# Tuning an antibody Fv against a ribosome-associated protein

The target is the ribosome-associated sigma 54 modulation protein from Rhodospirillaceae. Its site combines exposed strands with a neighbouring helix, both rich in charged residues.

Target sequence: MQNPLQITFHGIDHSEAVENRVREKVAKLEQFFDRITSCRVAIESDHKNSSNLHHKGNSYLVRIDLNVPGSELVVKRESDEHEDVYAALKGAFQAMERQLKEYVARSRGDVKSRANAS

The binder is an antibody Fv with a heavy chain (HC) and a light chain (LC), each numbered sequentially.

Starting binder: VH: QVQLVESGGGVVRPGRSLRLSCAASGFTFSGYDMNWVRQAPGKGLEWVAYIKKDGSEKYYRDSVKGRFTISRDDSKNTLYLQMNSLRTEDTAVYYCARFVINRSEDTLTIRNTQVWGLGTTVTVSS VL: DIVMTQSPLSLSVTPGEPASISCRSSQSLVDRFGITYVDWYLQKPGHSPQLLIYLGSKRASGVPDRFSGSGSGTEYTLKISRVEAEDVGVYYCMQDREFPYTFGQGTKLEIK

Modelled complex:
């Protein structure tokens, strides 16, 4: 990956353990597809206490931006209430893995379609 | 070569129907959300309709709801706009377009290019 | 529906001089994940629209770096640092945050 992985935290404290988990997940994506050019991961604690009912559940907003040739793949996922940050990351990275597999398949189909159209 | 080619425009009287077609080539049509955009003579751009890549979601501008139907046939690489009960204010050049964003509940695929057709003209007059 | 209001609607610019076009939306175009749903288009005379800027600030493929987009919330700006003769046409902002997608009225740019 040409650019360093960037990880940002909003509304929660920075955690080296969470950073290491993200690096492990990104490394798995890189094993699947070796032309990822950059990755950004943003993790925010979403406090749903804005309701007049004083709802106290926490969820996490996880955004993953993955740059690949010709595209940017984005996961934007709100976790369920009571999920910890590691469960939220797992869900977000599962969605990214699915999206990356679709990108690879679609990119191969696009090349074939251009060749056939000419 | 990535290409979109519209057809099916023409001159019709109010109340009649037309079906527009948009033939796609050079890309995997089934992998992309598609849109129709129109432009009345001397006027600005106006979004008309959207269809998700799997056909499961369709959205329309209010002025065409109930009269226009967007559809796709991925086996023919073709997008359609069925236009019923045409009115004079529907007079426009109609473009099909592949925008930069495919949508899903919690994902986006973003590309740095769009594809537009050259347009097909619909004239609704008495 | 989100209303997109462009200003000015017409602009006459001396070649080599900067130009600035603003677009105001009736609602925020930034979602809770920080994604900005604003595109800018140029329609040259006799042509289909072409994308200049997407996601508020990213240049589309092949667009010169004299074009830049900025803004947040409900206020967005397209800037051309040095206008060239090839920049003549009508510029549109568009939001794709929510359906129905909506365009601004257009800004006609002419060369003095």
């Amino acid at each position: 990956m040409q650019n360093p992985l960037q990880i940002t935290f909003h509304g929660i404290d920075h955690s080296e353990a969470v950073e290491n988990r993200v690096r492990e997940k990104v490394a798995k994506l890189e094993q699947f597809f070796d032309r990822i050019t950059s990755c950004r991961v943003a993790i925010e604690s979403d406090h749903k206490n804005s309701s007049n009912l004083h709802h106290k559940g926490n969820s996490y907003l996880v955004r993953i931006d993955l740059n690949v040739p010709g595209s940017e793949l984005v996961v934007k996922r709100e976790s369920d209430e009571h999920e910890d940050v590691y469960a939220a990351l797992k869900g977000a990275f599962q969605a990214m893995e699915r999206q990356l597999k679709e990108y690879v398949a679609r990119s191969r189909g696009d090349v074939k379609s251009r060749a056939n159209a000419s | 070569q990535v290409q979109l080619v519209e057809s099916g425009g023409g001159v019709v009287r109010p109340g009649r129907s037309l079906r527009l077609s948009c033939a796609a080539s050079g890309f995997t049509f089934s992998g992309y959300d598609m849109n129709w955009v129109r432009q009345a003579p001397g006027k600005g751009l106006e979004w008309v309709a959207y269809i998700k890549k799997d056909g499961s979601e369709k959205y329309y501008r209010d002025s065409v709801k109930g009269r226009f139907t967007i559809s796709r046939d991925d086996s023919k690489n073709t997008l359609y706009l069925q236009m019923n009960s045409l009115r004079t204010e529907d007079t426009a050049v109609y473009y099909c377009a592949r925008f930069v964003i495919n949508r899903s509940e919690d994902t986006l695929t973003i590309r740095n290019t769009q594809v537009w057709g050259l347009g097909t003209t619909v004239t609704v007059s008495s | 529906d989100i209303v997109m209001t462009q200003s000015p609607l017409s602009l006459s610019v001396t070649p080599g001089e900067p130009a600035s076009i603003s677009c105001r939306s009736s609602q925020s175009l930034v979602d809770r994940f920080g994604i900005t749903y604003v595109d800018w288009y140029l329609q040259k005379p006799g042509h289909s629209p072409q994308l200049l800027i997407y996601l508020g600030s990213k240049r589309a493929s092949g667009v010169p770096d004299r074009f830049s987009g900025s803004g947040s919330g409900t206020e967005y700006t397209l800037k051309i640092s040095r206008v060239e003769a090839e920049d003549v046409g009508v510029y549109y902002c568009m939001q794709d945050r929510e359906f129905p997608y909506t365009f601004g009225q257009g800004t006609k740019l002419e060369i003095k």

Every structure and every effect on binding described here is computed, not measured.

## Design 1

Q: HC asparagine 112, in CDR-H3, only grazes target Gly70. What does mutating it to proline do to binding?

A: It enhances predicted binding, and this design becomes the template, the best so far on which later mutations are made. Pro112 also just grazes Gly70, and HC Thr107 loses its packing on target Val75, so contacts do not explain the gain. Proline may stiffen the loop in a useful shape.

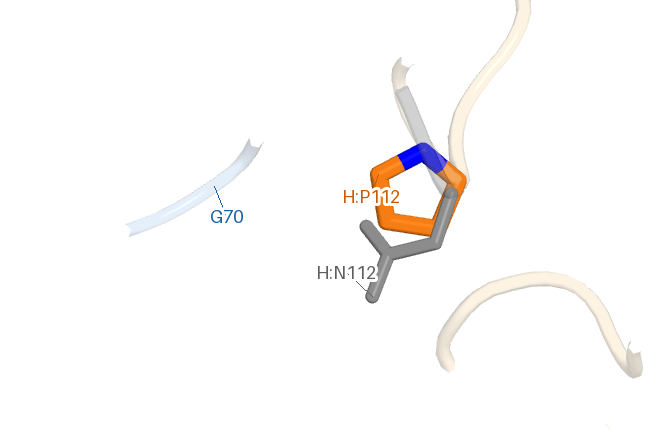
HC asparagine 112 to proline, with the old side chain gray, the new one orange and target Gly70 blue. Each close-up shows one of several predicted models, with close polar atoms joined by dashes; only those that persist from model to model count as bonds in the text.

## Design 2

Q: HC Leu108, in CDR-H3, pairs backbones with target Val74, rests against target Lys76 and hydrogen-bonds through its backbone to target Gln99. What affinity change is expected for leucine 108 to glycine?

A: A large predicted decrease, with no reliable bound pose. Glycine removes the side chain and adds flexibility, which probably unsettles the backbone pairing.

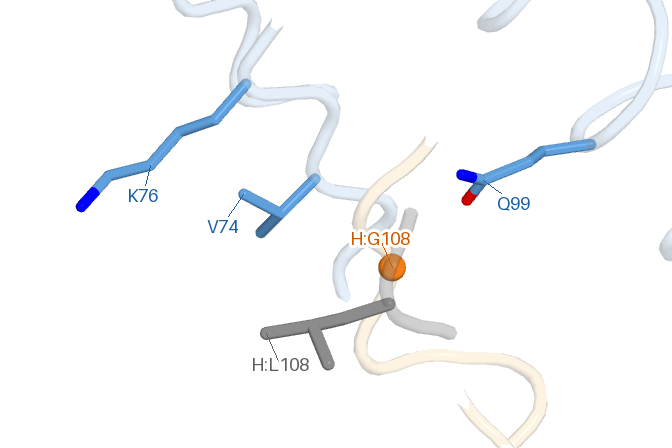
HC leucine 108 to glycine, with target Val74, Lys76 and Gln99.

## Design 3

Q: HC leucine 108 to lysine alters the same partner of target Val74, while HC proline 112 to asparagine restores the original residue near target Gly70. Is affinity left intact?

A: No, predicted affinity drops sharply, and the binder cannot be placed with confidence. Lysine may be repelled by target Lys76, although giving up the proline could also contribute.

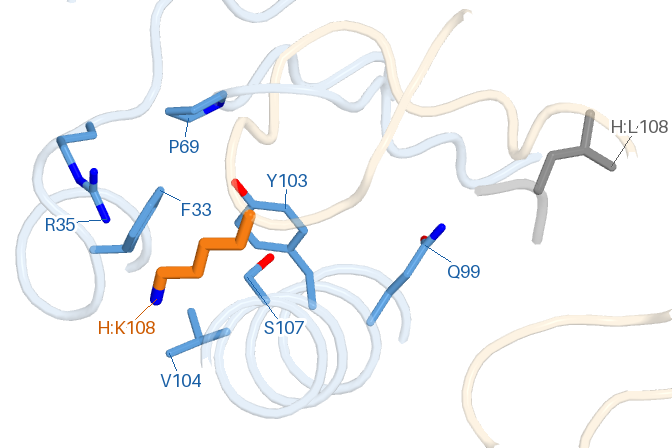
HC leucine 108 to lysine, overlaid on the template's pose, with target residues including Pro69, Gln99 and Tyr103.

## Design 4

Q: HC Leu108 lies against the positively charged target Lys76. What does leucine 108 to glutamate do to binding?

A: It severely impairs modelled binding, and no dependable pose emerges. With glycine and both charges faring poorly, the position seems to need a nonpolar side chain.

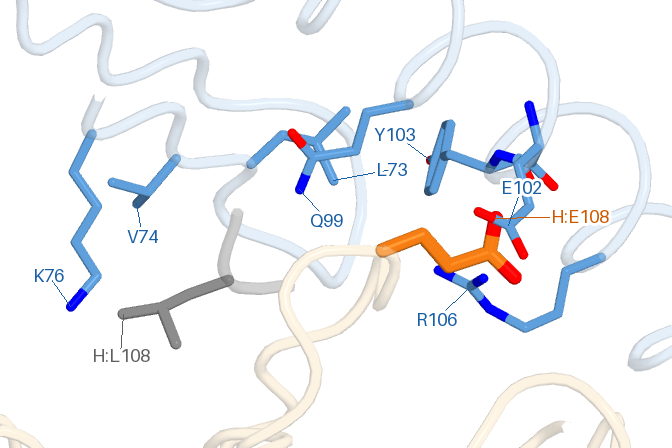
HC leucine 108 to glutamate, overlaid on the template's pose, with target residues including Val74, Lys76 and Gln99.

## Design 5

Q: HC Thr107 touches target Gln99, and HC Arg111 sits near the like charge of target Arg106. What is the expected affinity change for threonine 107 to valine with arginine 111 to aspartate?

A: A predicted decrease. Val107 touches target Val75 and Gln99, but Asp111 only brushes target Gly70 and Ser71, forming no salt bridge with Arg106. HC Ile110 gains a backbone hydrogen bond to Ser71. Losses may outweigh these gains: HC Leu108 lets go of target Lys76 and Gln99, and HC Val2 of target Arg114.

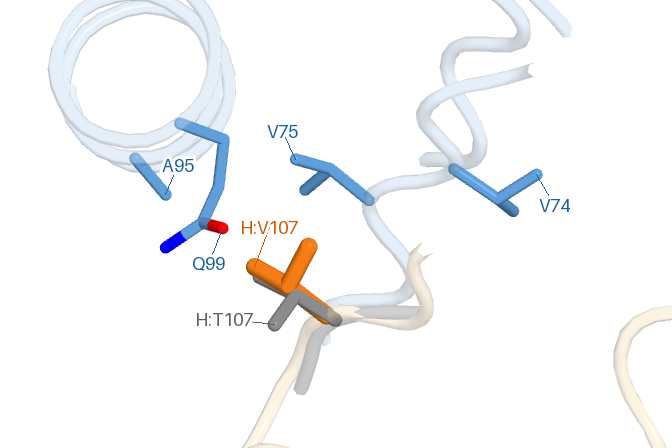
HC threonine 107 to valine, with target Val74, Val75, Ala95 and Gln99.

## Design 6

Q: HC Thr28, in CDR-H1, hydrogen-bonds to target Gly109 and Asp110, while HC Val100, in CDR-H3, has no lasting target contact. Do threonine 28 to asparagine and valine 100 to proline leave affinity intact?

A: No, predicted affinity actually increases, and both mutations join the template. Asn28 rests on Gly109 and Asp110 and keeps the backbone hydrogen bond to Asp110. Pro100 makes no steady contact but may brace its loop. Neither mutation can be credited alone.

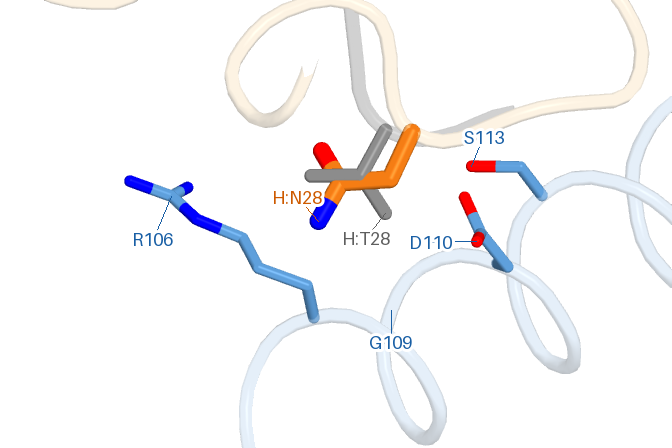
HC threonine 28 to asparagine, with target Arg106, Gly109, Asp110 and Ser113.

## Design 7

Q: HC Gly26, in CDR-H1, skims the target helix around Ser113. LC Phe33, in CDR-L1, nestles among target Leu61, Arg63, Lys76 and Arg77. What do glycine 26 to asparagine and phenylalanine 33 to glutamate do to binding?

A: They greatly impair predicted binding, leaving the pose uncertain. Despite its positive charges, this patch may prefer a ring against its long hydrocarbon stems. Losing the glycine could also matter.

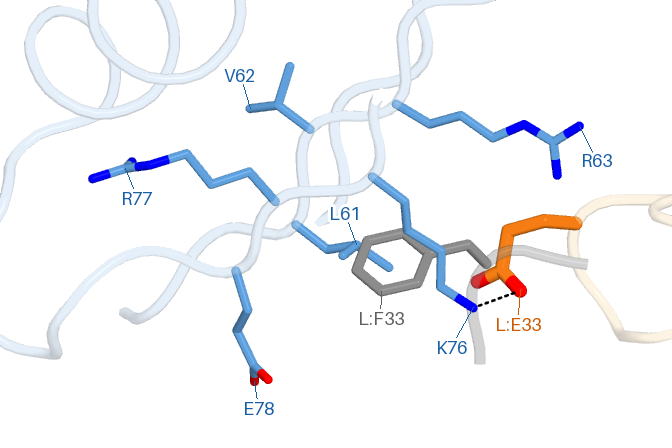
LC phenylalanine 33 to glutamate, with target residues including Leu61, Arg63, Lys76 and Arg77.

## Design 8

Q: HC Leu108 bonds through its backbone to target Val74 and Gln99, and LC Phe33 covers the patch around target Leu61. What affinity change is expected for leucine 108 to threonine with phenylalanine 33 to glutamate?

A: A large computed decrease, without a trustworthy pose. Both mutations replace nonpolar side chains with polar ones, and either could be responsible.

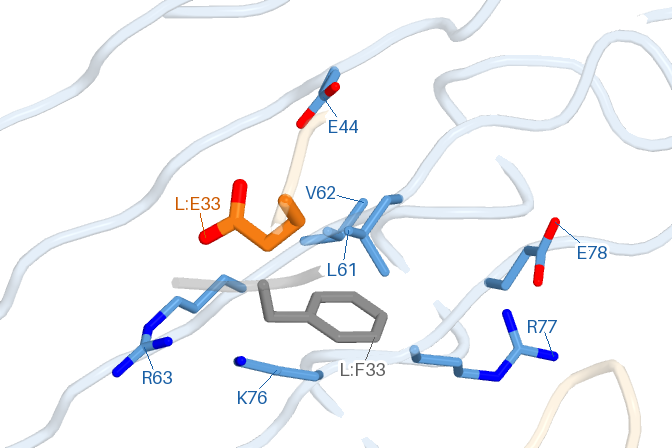
LC phenylalanine 33 to glutamate, with target residues including Glu44, Leu61, Arg63 and Glu78.

## Design 9

Q: LC Arg32 forms salt bridges with target Asp46 and Glu78 and touches target Leu61. LC Tyr37, also in CDR-L1, hydrogen-bonds to target Lys76. Do arginine 32 to tryptophan and tyrosine 37 to aspartate leave affinity intact?

A: No, predicted affinity falls steeply, and no clear pose remains. Tryptophan cannot replace the salt bridges, and aspartate may be too short to reach Lys76.

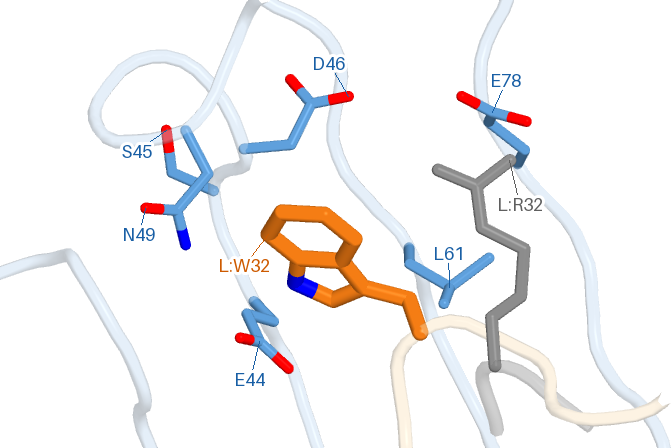
LC arginine 32 to tryptophan, with target residues including Asp46, Leu61 and Glu78.

## Design 10

Q: HC Gly26 lightly touches the target helix, and LC Tyr37 bonds to target Lys76. What do glycine 26 to leucine and tyrosine 37 to glutamine do to binding?

A: They strongly impair modelled binding. Leu26 has no stable target contact, and Gln37 only grazes Lys76. The cost may come from losing tyrosine's bulk and reach, or a backbone shape that glycine allows.

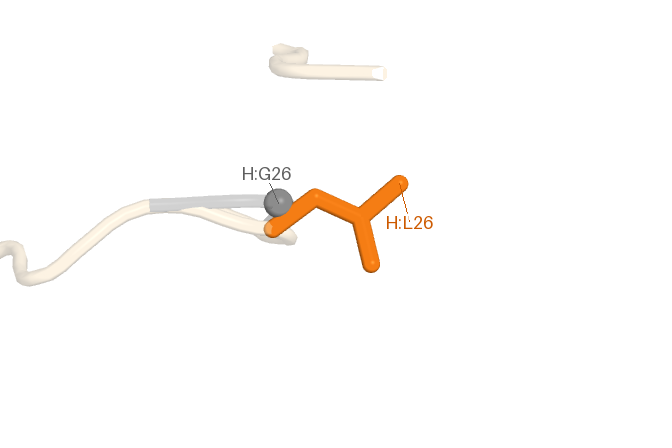
HC glycine 26 to leucine, with the template overlaid on the new pose and no target residue near enough to draw.

## Design 11

Q: HC Leu108 pairs with target Val74, and LC Arg32 bridges to target Asp46 and Glu78. What is the expected affinity change for leucine 108 to tyrosine with arginine 32 to valine?

A: A large predicted decrease, with the binder's placement unresolved. Tyrosine may be too bulky, and valine offers the acidic residues no charge, but the effects cannot be separated.

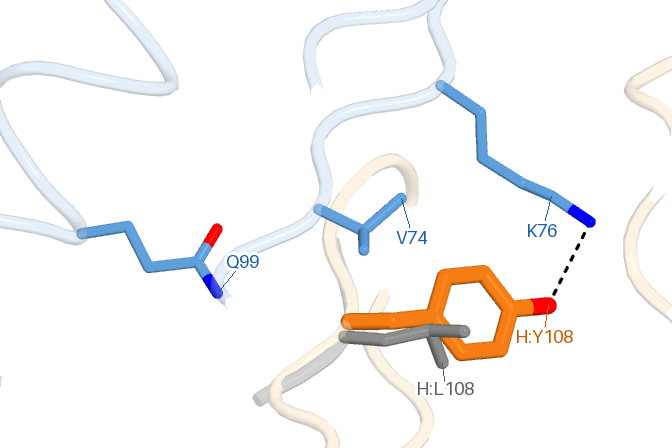
HC leucine 108 to tyrosine, with target Val74, Lys76 and Gln99.

## Design 12

Q: HC Phe27 brushes target Asp110 and Ser113, while LC Phe33 lies across the target strands. Do phenylalanine 27 to threonine and phenylalanine 33 to leucine leave affinity intact?

A: No, computed affinity drops heavily, and no convincing pose is found. Leucine may be a poor substitute for a flat ring, or Phe27 may be needed to shape CDR-H1.

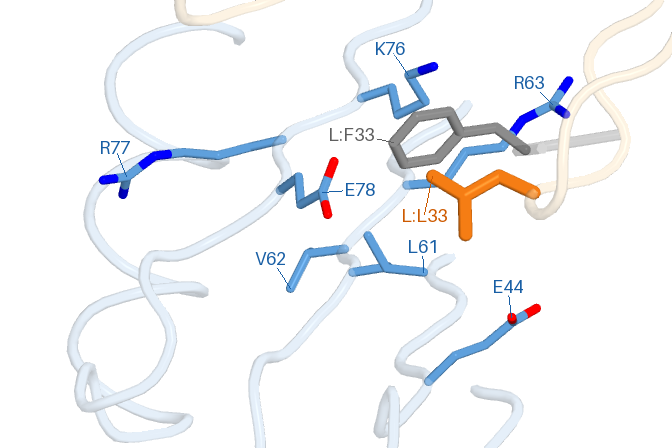
LC phenylalanine 33 to leucine, with target residues including Leu61, Arg63, Lys76 and Arg77.

## Design 13

Q: HC Lys53, in CDR-H2, forms a salt bridge with target Glu102. In this template, HC Arg111 only skims target Gly70 and Ser71. What do lysine 53 to arginine and arginine 111 to phenylalanine do to binding?

A: They enhance predicted binding, and both enter the template. Arg53 keeps the bridge and adds packing against Glu102, though it sits near the positive target Arg106. Phe111 lies against Arg106, plausibly because aromatic rings suit arginine. Either mutation could drive the gain.

Elsewhere, HC Asn28 gains a hydrogen bond to the Arg106 backbone, and HC Asp106 gains packing on target Arg77. LC Tyr37 loses its bond to target Lys76, suggesting that bond is dispensable.

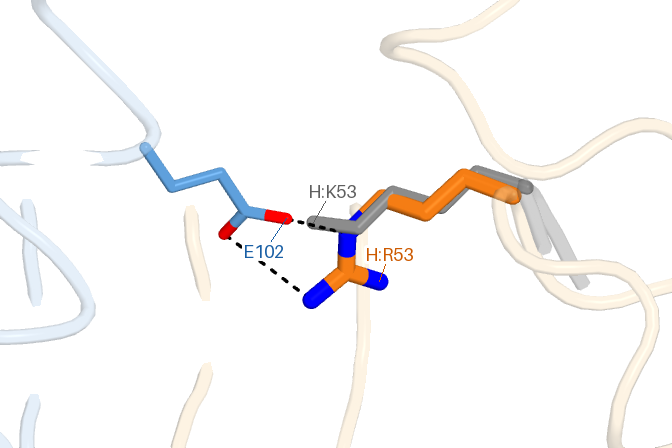
HC lysine 53 to arginine, with target Glu102.

## Design 14

Q: HC Arg53 bridges to target Glu102, and HC Thr107 touches target Gln99. What affinity change is expected for arginine 53 to tyrosine with threonine 107 to valine?

A: A predicted decrease. Tyr53 hydrogen-bonds to Glu102, Val107 still touches Gln99, and HC Asp106 loses its packing on target Arg77. The missing salt bridge is a likely cause, although valine also appears in design 5 and may share the blame.

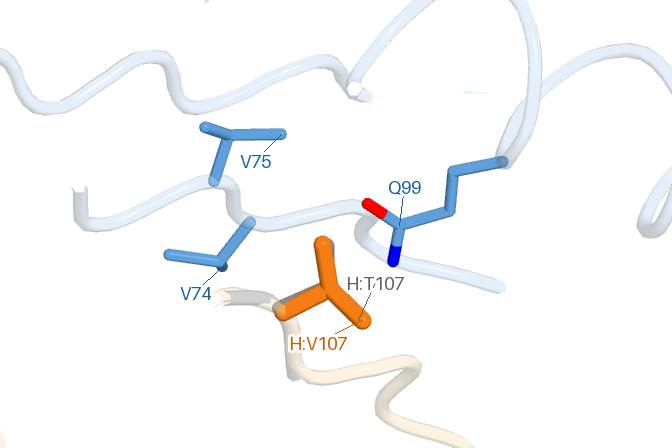
HC threonine 107 to valine, with target Val74, Val75 and Gln99.

## Design 15

Q: HC Phe27 now bonds through its backbone to target Ser113. HC Tyr32 leans on target Arg106 and Asp110 and hydrogen-bonds to the latter. Do phenylalanine 27 to tyrosine and tyrosine 32 to threonine leave affinity intact?

A: No, predicted affinity drops. Tyr27 only grazes Asp110 and Ser113, and Thr32 makes no steady contact. HC Arg53 and Phe111 also lose their packing on the helix. LC Phe33 gains contact with target Val62, apparently too little to compensate.

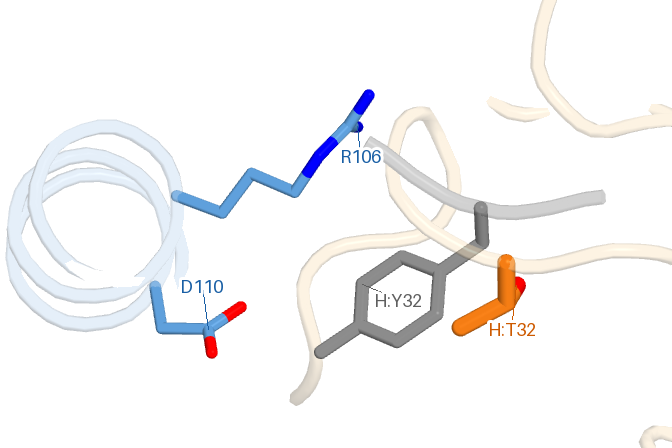
HC tyrosine 32 to threonine, with target Arg106 and Asp110.

## What this target wants

Design 13 is the best overall, with predicted binding far better than that of the starting binder. It carries HC Asn28, Arg53, Pro100, Phe111 and Pro112.

Final binder: VH: QVQLVESGGGVVRPGRSLRLSCAASGFNFSGYDMNWVRQAPGKGLEWVAYIKRDGSEKYYRDSVKGRFTISRDDSKNTLYLQMNSLRTEDTAVYYCARFPINRSEDTLTIFPTQVWGLGTTVTVSS VL: DIVMTQSPLSLSVTPGEPASISCRSSQSLVDRFGITYVDWYLQKPGHSPQLLIYLGSKRASGVPDRFSGSGSGTEYTLKISRVEAEDVGVYYCMQDREFPYTFGQGTKLEIK

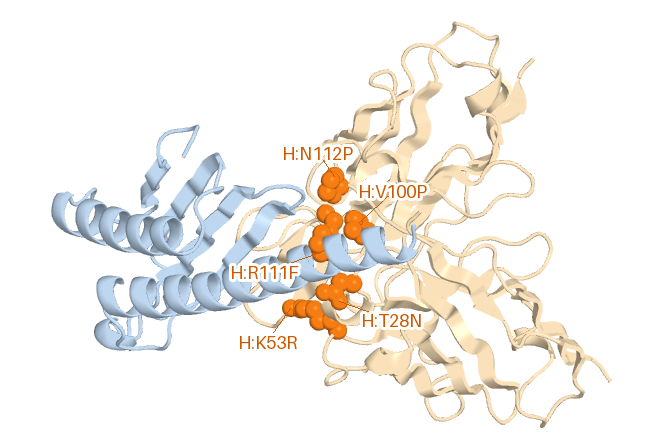
The final complex, with the target pale blue, the binder pale orange and side chains that differ from the start as orange spheres.

The predictions favor a CDR-H3 that runs alongside the target strand, with HC Asp106, Leu108 and Ile110 pairing backbones with target Lys76, Val74 and Glu72. They favor leucine at HC 108 and proline at HC 112, with Pro100 and Asn28 helpful as a pair.

Across the strands, the favored design keeps an aromatic ring at LC 33 and complementary charges: LC Asp31, Arg32 and Lys58 meet target Lys76, Glu78 and Glu72. On the helix, it places a positive side chain at HC 53 against target Glu102, and aromatic rings at HC 32 and 111 against target Arg106.

The clearest things to avoid are glycine and glutamate at HC 108. With less certainty, because the mutations come in pairs, the predictions also disfavor replacing HC Gly26, Phe27, Tyr32 or Thr107, or LC Arg32, Phe33 or Tyr37.